Q: What surface does this 66-residue minibinder cover on its target, Helicobacter 2-amino-4-hydroxy-6-hydroxymethyldihydropteridine pyrophosphokinase?

Target: MMREILTSRFFPSLFKKRLDFSNRVVLGLGSNLKNPLKILKNCFLYFKNHSKIGKIFSSPIYINPPFGYTKQPNFYNATIILKTSLSLRHFFALVFYIERRFGRQRKRDFKDAPRTLDIDIIAFNQVILRQNDLALPHPKWSERDSVLVPLALQQILFKKGEW

Starting binder: MKMKDYVKLLKERAEELKEEYEEALKSGLTEKQFSASEDYVAAVFGPAYIRHLEKAAEILEEELKK

Backbone model:
């Protein structure tokens, strides 16, 4: 069982845009099928190039073994912190769209259908929310190495105040 | 940067936040007021994030022992 920290062109990175939006979001990203590095890159670039997304900064990639399975590809996880003008509801819809655009679907086994991209909203501003489909901050983030590790690394790799 | 370096930096960051939190308490600030500071993640999750940084360091440190 091996965990690794991988750096690549967009993980970690920090991009600033001229427009400064007020909403701050923490995202957890994951992929373990096909080409995870390319999928995470495409996801990052989609956010970065979106007109309603401003400052954006990403963690290194955390490679971690599958939990409980003897035969499954390693997970590639990262975190993104970004600013946006989108409301929580509109941002949630954007996440759903990105997952479908870059994620694999159309398997018959819906329960166990593999997802090539998984995006979790960990926090949105300081909103506290408990609903059936969305809890903020994400209730299990600190129990998941896949979020906890890359988020912690993101915090030590950039200057205070940058984020 | 090597994993050993990440472990060291994570532990140092946790200590920095402990000192900030203790200083905030002396100044009469509540947990909610604990820093809308430079560190958005610390502001959102409060002092519990100190333990989360320590846990991240523990995970990576354990990997180094393998």
């Amino acid at each position: 069982m091996m965990r690794e920290i991988l750096t690549s062109r967009f993980f970690p990175s920090l991009f600033k845009k001229r427009l400064d939006f007020s909403n701050r979001v923490v995202l957890g990203l994951g992929s373990n099928l096909k080409n995870p590095l390319k999928i995470l890159k495409n996801c990052f670039l989609y956010f970065k190039n979106h007109s309603k997304i401003g400052k954006i900064f990403s963690s290194p990639i955390y490679i971690n073994p599958p939990f409980g399975y003897t035969k499954q590809p390693n997970f590639y996880n990262a975190t993104i912190i970004l600013k946006t003008s989108l409301s929580l509801r509109h941002f949630f819809a954007l996440v759903f769209y990105i997952e479908r655009r870059f994620g694999r679907q159309r398997k018959r086994d819906f329960k166990d259908a593999p997802r090539t991209l998984d995006i979790d909203i960990i926090a949105f501003n300081q909103v506290i929310l408990r609903q059936n489909d969305l809890a903020l901050p994400h209730p299990k983030w600190s129990e998941r190495d896949s979020v906890l590790v890359p988020l912690a690394l993101q915090q030590i790799l950039f200057k205070k105040g940058e984020w | 940067m090597k994993m050993k370096d990440y472990v060291k930096l994570l532990k140092e960051r946790a200590e920095e936040l402990k000192e900030e939190y203790e200083e905030a308490l002396k100044s009469g600030l509540t947990e909610k007021q604990f820093s809308a500071s430079e560190d958005y993640v610390a502001a959102v999750f409060g002092p519990a994030y100190i333990r989360h940084l320590e846990k991240a360091a523990e995970i990576l440190e354990e990997e180094l022992k393998k």

A: It covers a largely hydrophobic helical stretch near the target's C-terminus, plus neighbouring strands and loops. All structures and binding changes here are computed, with no measurement to confirm them.

Q: Each candidate modifies the best design so far, the incumbent. What does Glu20Lys+Ile59Leu do to affinity? Glu20 forms a salt bridge with target Lys160, and Ile59 touches target Asp145 and Val149.

A: Predicted affinity holds, so the start remains the incumbent. Lys20 has no steady partner and Leu59 only grazes the target, suggesting the bridge is dispensable.

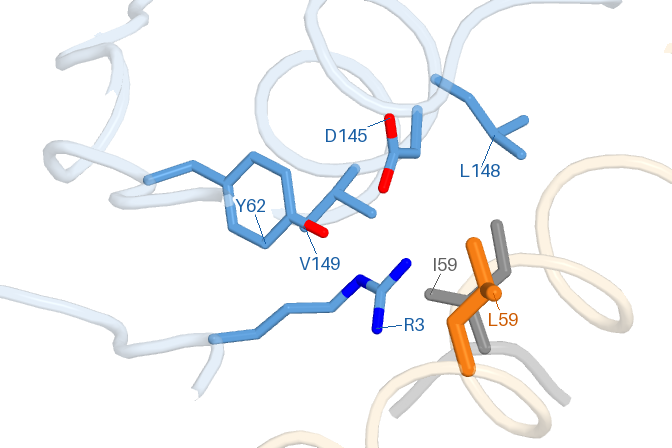
Ile59Leu near target Asp145 and Val149, with the old side chain gray, the new orange and target residues blue. Only one of the repeated predictions is pictured each time, with dashes for its possible hydrogen bonds; a bond that most other predictions lack is treated as absent in the text.

Q: Binder Asp39 hydrogen-bonds to target Gln155. Your call on Asp39Asn: keep, cut or indifferent?

A: Keep; predicted binding improves. Asn39 makes the same bond, so shedding the negative charge may be what helps.

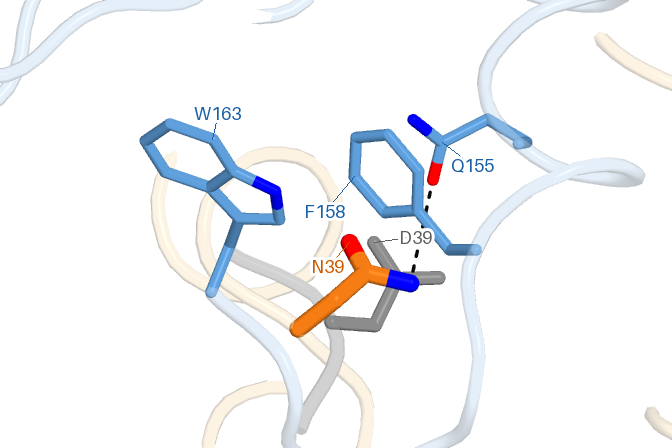
Asp39Asn near target Gln155 and Trp163.

Q: Lys55 hydrogen-bonds to the target's Ser142 backbone and touches its Leu148. Is Lys55Leu likely to strengthen binding?

A: No, it is predicted neutral, and lysine stays. Leucine loses the bond and merely brushes Leu148, so that bond probably adds little.

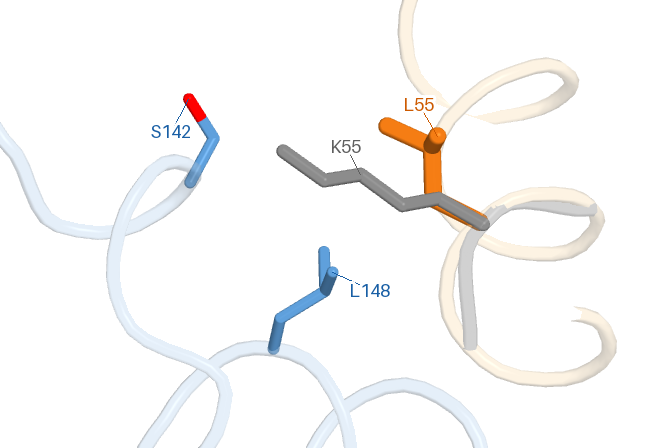
Lys55Leu near target Ser142 and Leu148.

Q: Leu9 rests against target Ile156. How does Leu9Ile affect recognition?

A: Modelled recognition is essentially the same, so leucine remains. Isoleucine also reaches Ile156, apparently supplying equivalent hydrophobic contact.

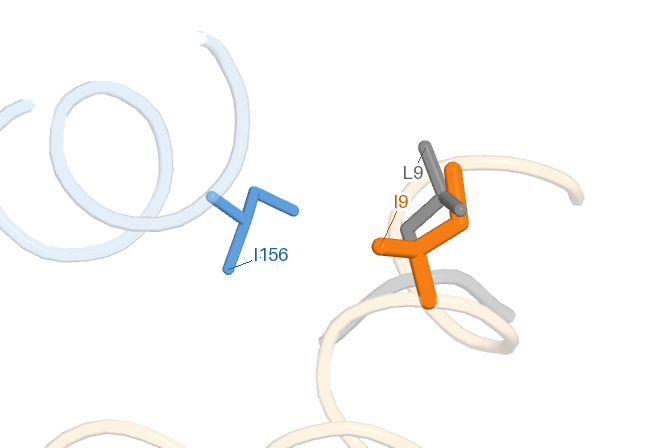
Leu9Ile beside target Ile156.

Q: Glu22 has no steady target contact, while His52 touches target Trp141, Ser142 and Leu148. True or false: Glu22Lys+His52Met would favor binding.

A: True, as predicted, and both edits join the incumbent. Met52 contacts target Trp141, Leu148, Leu151 and Ala152, while Lys22 finds no partner. Nearby, binder Tyr49 replaces Asn39 in bonding to target Gln155. Flexible, nonpolar methionine plausibly suits this hydrophobic patch, though neither edit is tested alone.

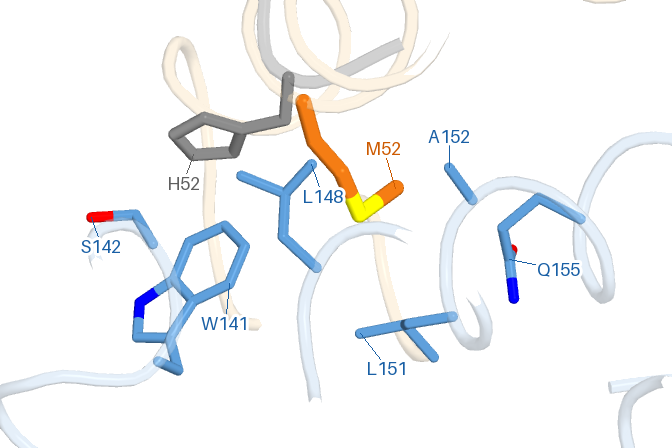
His52Met among target Trp141, Leu148, Leu151 and Ala152.

Q: Glu63 touches target Met2 and holds target Arg3 through a salt bridge and a bond to its backbone. What does Glu63Tyr do to affinity?

A: It reduces predicted affinity. Tyrosine still hydrogen-bonds to Arg3 but cannot pair with its charge, the likely cost.

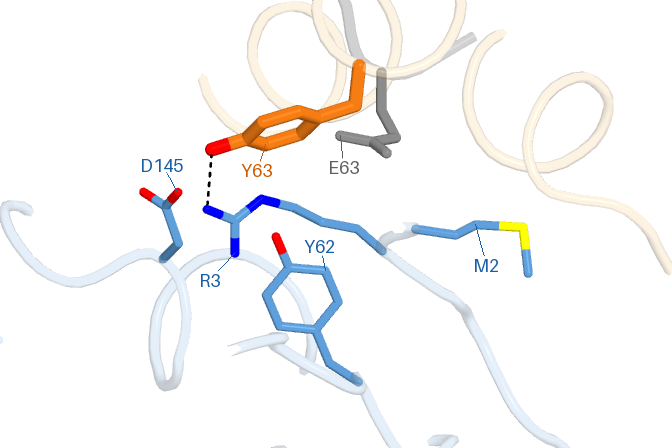
Glu63Tyr near target Met2 and Arg3.

Q: Tyr6 lies against target Ile5, Leu153 and Leu157. Keep or cut Tyr6Val?

A: Cut; computed binding worsens. Valine retains the first two contacts but misses Leu157, seemingly too short to span the patch.

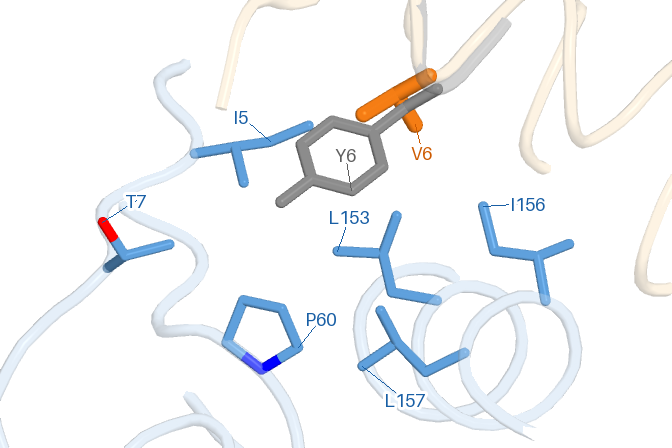
Tyr6Val near target Ile5, Leu153 and Leu157.

Q: Tyr49 leans on target Gln155 and hydrogen-bonds to it. Is Tyr49Glu likely to strengthen binding?

A: No, weakening is expected. Glutamate scarcely reaches Gln155, so it probably brings a charge without replacing the ring's contacts.

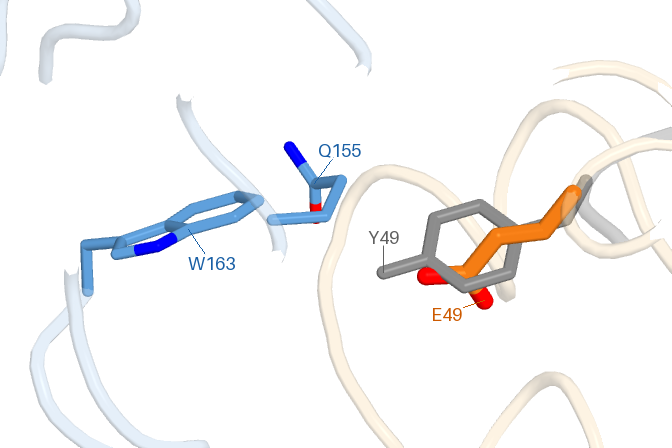
Tyr49Glu near target Gln155 and Trp163.

Q: Leu9 meets target Ile156, and Val41 meets target Leu151 and Gln155. How does recognition respond to Leu9Thr+Val41Ser?

A: It suffers in the prediction. Thr9 keeps its contact, but Ser41 only skims the target, and binder Tyr40 loses two hydrogen bonds. Lost hydrophobic surface at either edited position could be responsible.

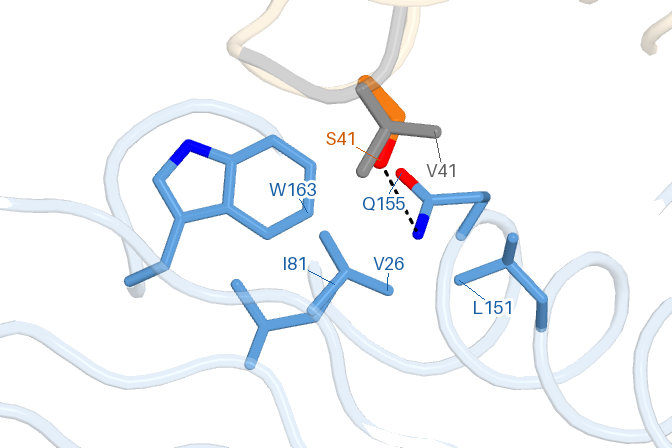
Val41Ser near target Ile81, Leu151 and Gln155.

Q: Tyr40 touches target Arg24, Val26 and Asn125, and bonds to the backbones of target Arg24, Asn125 and Trp163. True or false: Tyr40Val would favor binding.

A: False; it is predicted to disfavor binding. Valine keeps only a contact with Arg24, so the missing ring or the missing bonds could explain it.

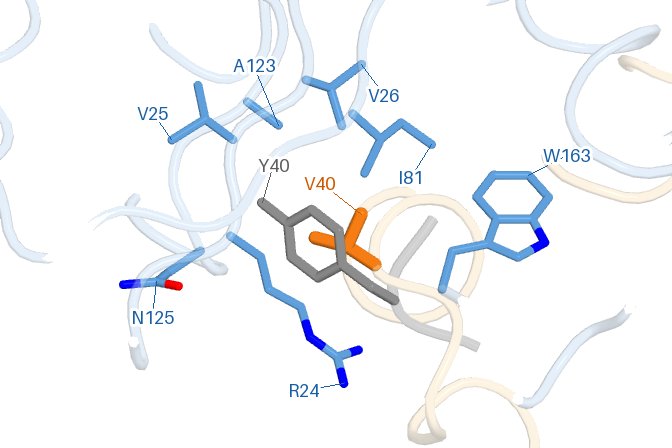
Tyr40Val near target Arg24, Val26 and Asn125.

Q: At that same site, what does Tyr40Phe do to affinity?

A: It leaves predicted affinity about level, so tyrosine stays. Phenylalanine loses the hydrogen bonds yet lies against target Arg24, Val25, Val26 and Asn125. Set beside valine, this suggests the ring matters more than the hydroxyl.

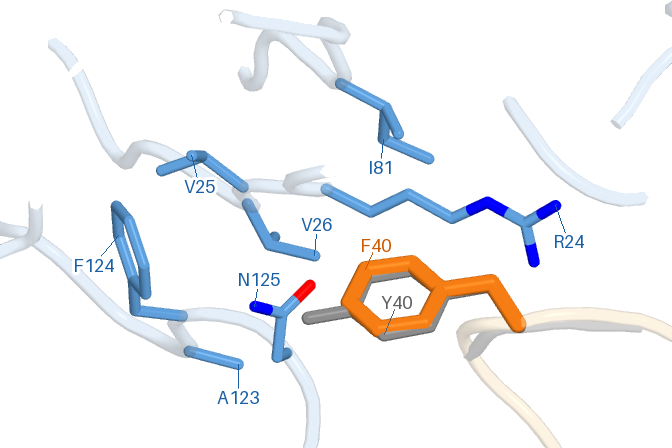
Tyr40Phe near target Arg24, Val25, Val26 and Asn125.

Q: Asn39 now rests on target Trp163. Your call on Asn39Tyr?

A: Cut; modelled binding worsens. Tyrosine trades Trp163 for target Lys160, and may be too bulky to settle where asparagine does.

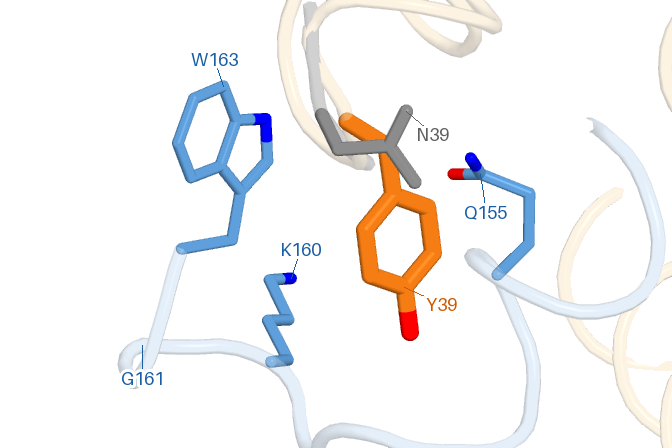
Asn39Tyr near target Lys160 and Trp163.

Q: Ile59 touches target Asp145 and Val149, and Glu63 pairs with target Arg3. Is Ile59Lys+Glu63Asp likely to strengthen binding?

A: No, the pair is predicted to weaken it. Asp63 preserves the salt bridge but loses target Met2, while Lys59 leaves Val149 and brings positive charge near Arg3. Repulsion is plausible, but the edits' effects cannot be separated.

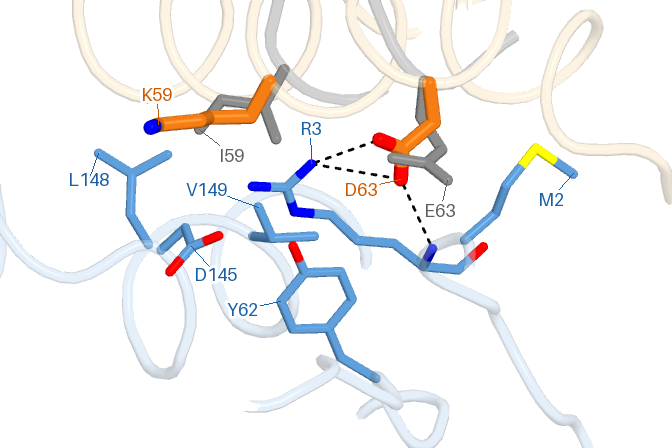
Ile59Lys+Glu63Asp near target Arg3, Asp145 and Val149.

Q: Back to Val41, against target Leu151 and Gln155: how does Val41Gln affect recognition?

A: Predicted recognition suffers greatly, although glutamine adds contact with target Ile81 and a hydrogen bond to Gln155. Burying a larger, polar group among hydrophobic residues may cost far more than the bond repays.

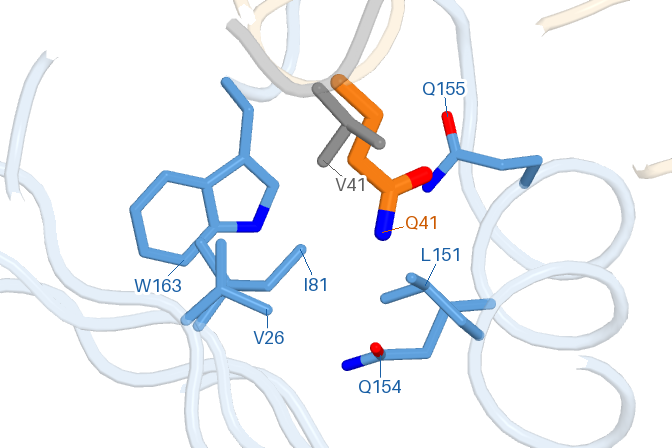
Val41Gln near target Ile81, Leu151 and Gln155.

Q: Arg13 touches target Ile156, and Ala56 grazes target Leu148, Val149 and Ala152. True or false: Arg13Lys+Ala56Leu would favor binding.

A: False; computed binding is far worse. Lys13 retains Ile156 and Leu56 meets Val149, but binder Met52 loses target Leu151 and Ala152. Leucine may wedge the surfaces apart, though Lys13 could contribute.

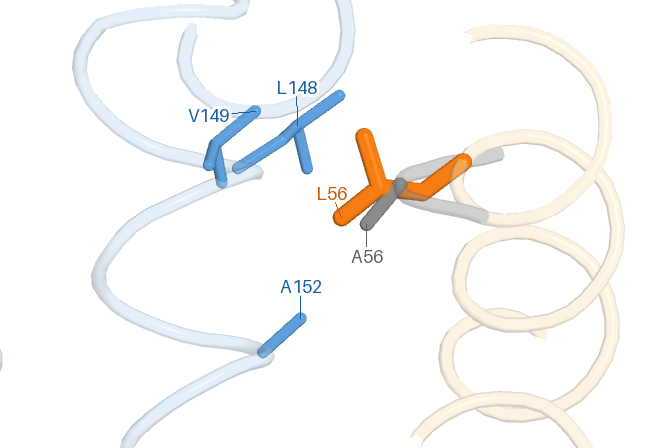
Ala56Leu near target Leu148, Val149 and Ala152.

Q: Phe45 sits against target Trp141. What does Phe45Trp do to affinity?

A: Predicted affinity falls. The larger ring contacts target Pro137 instead, and binder Tyr40 loses target Val26 and two hydrogen bonds, suggesting that the bulk disturbs neighbouring packing.

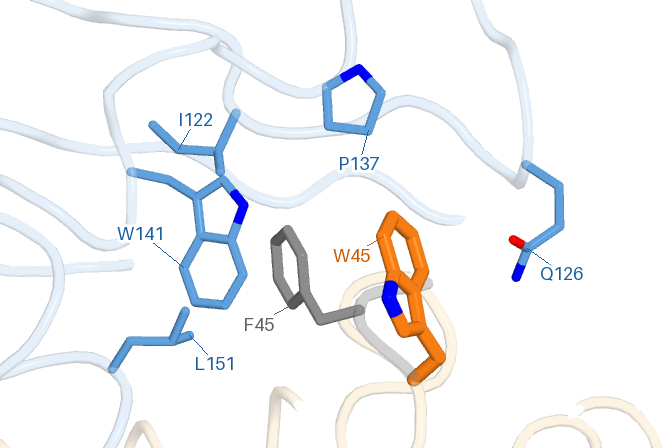
Phe45Trp near target Pro137 and Trp141.

Q: Binder Ser35 makes no lasting contact with the target. Ser35Phe: keep, cut or indifferent?

A: Keep; predicted binding improves, making this the incumbent. Phenylalanine has no steady partner on the target either, so the contacts do not explain the gain.

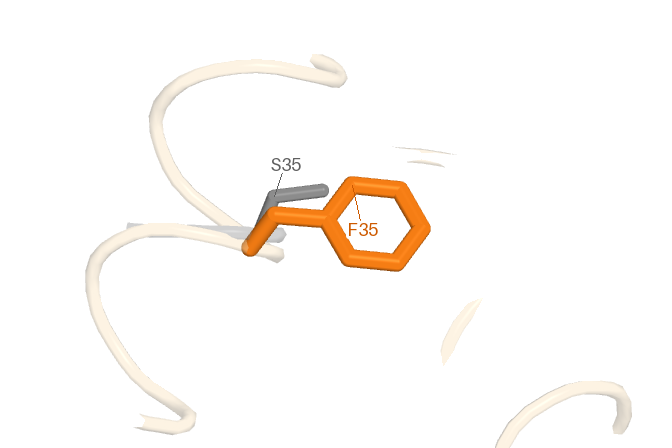
Ser35Phe, with no target residue close enough to draw.

Q: Asn39 touches target Trp163, and Val41 touches target Leu151 and Gln155. Is Asn39Tyr+Val41Leu likely to strengthen binding?

A: No, weaker binding is expected. Tyr39 adds target Lys160 and Leu41 adds target Ile81 and Trp163, perhaps crowding the site. Asn39Tyr is already unfavorable alone, so leucine's share is unclear.

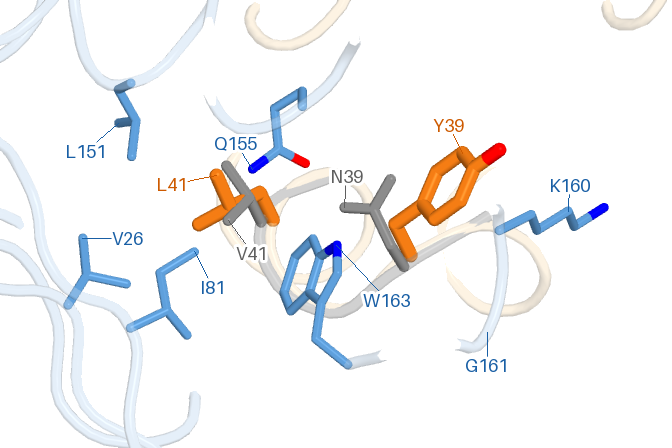
Asn39Tyr+Val41Leu near target Ile81, Leu151, Lys160 and Trp163.

Q: Binder Met3 lies on target Glu4 and Ile5, and Leu10 on target Ala152 and Ile156. How does recognition fare with Met3Asn+Leu10Val?

A: It is predicted to suffer. Asn3 only brushes Ile5, and Val10 loses Ala152. Both shorter side chains give up packing, so either could account for it.

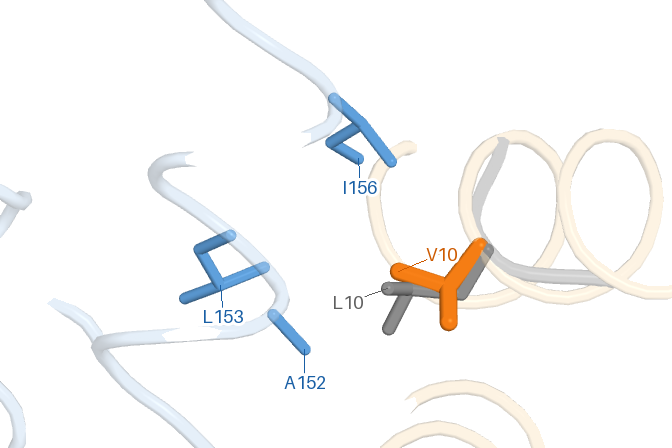
Leu10Val near target Ala152, Leu153 and Ile156.

Q: Which candidate ranks best overall?

A: The one carrying Glu22Lys+Ser35Phe+Asp39Asn+His52Met. Its predicted binding is far better than the start's, and its interface is modelled with confidence.

Its sequence: MKMKDYVKLLKERAEELKEEYKEALKSGLTEKQFFASENYVAAVFGPAYIRMLEKAAEILEEELKK

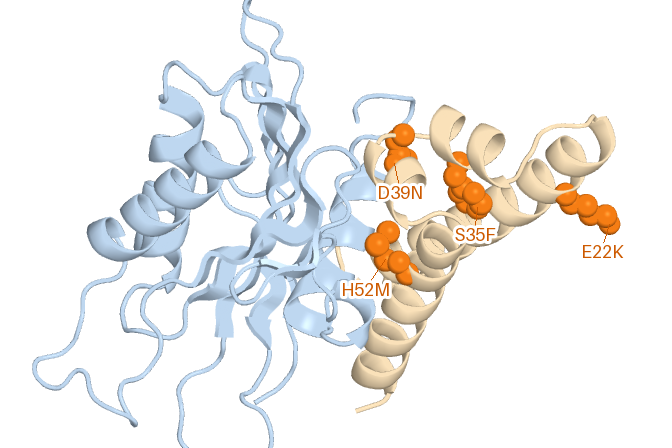
The whole final complex, target pale blue and binder pale orange, with side chains that differ from the start as orange spheres.

Q: What does this target want from a binder?

A: The predictions favor hydrophobic cover from target Trp141 to Leu157, supplied by binder Tyr6, Leu9, Leu10, Val41, Phe45, Met52 and Ile59. They also favor an aromatic ring at binder position 40, Tyr49 against target Gln155, and an acidic residue at 63 facing target Arg3. Binder position 39 does best with compact, neutral asparagine, and Phe35 helps for reasons unknown.

Fit appears to matter more than added contacts. On the binder, the predictions argue against small residues at 6 and 40, glutamate at 49, extra bulk at 39 and 45, and especially glutamine at 41. More tentatively, since the evidence comes from paired edits, they favor keeping 56 small and 59 free of positive charge.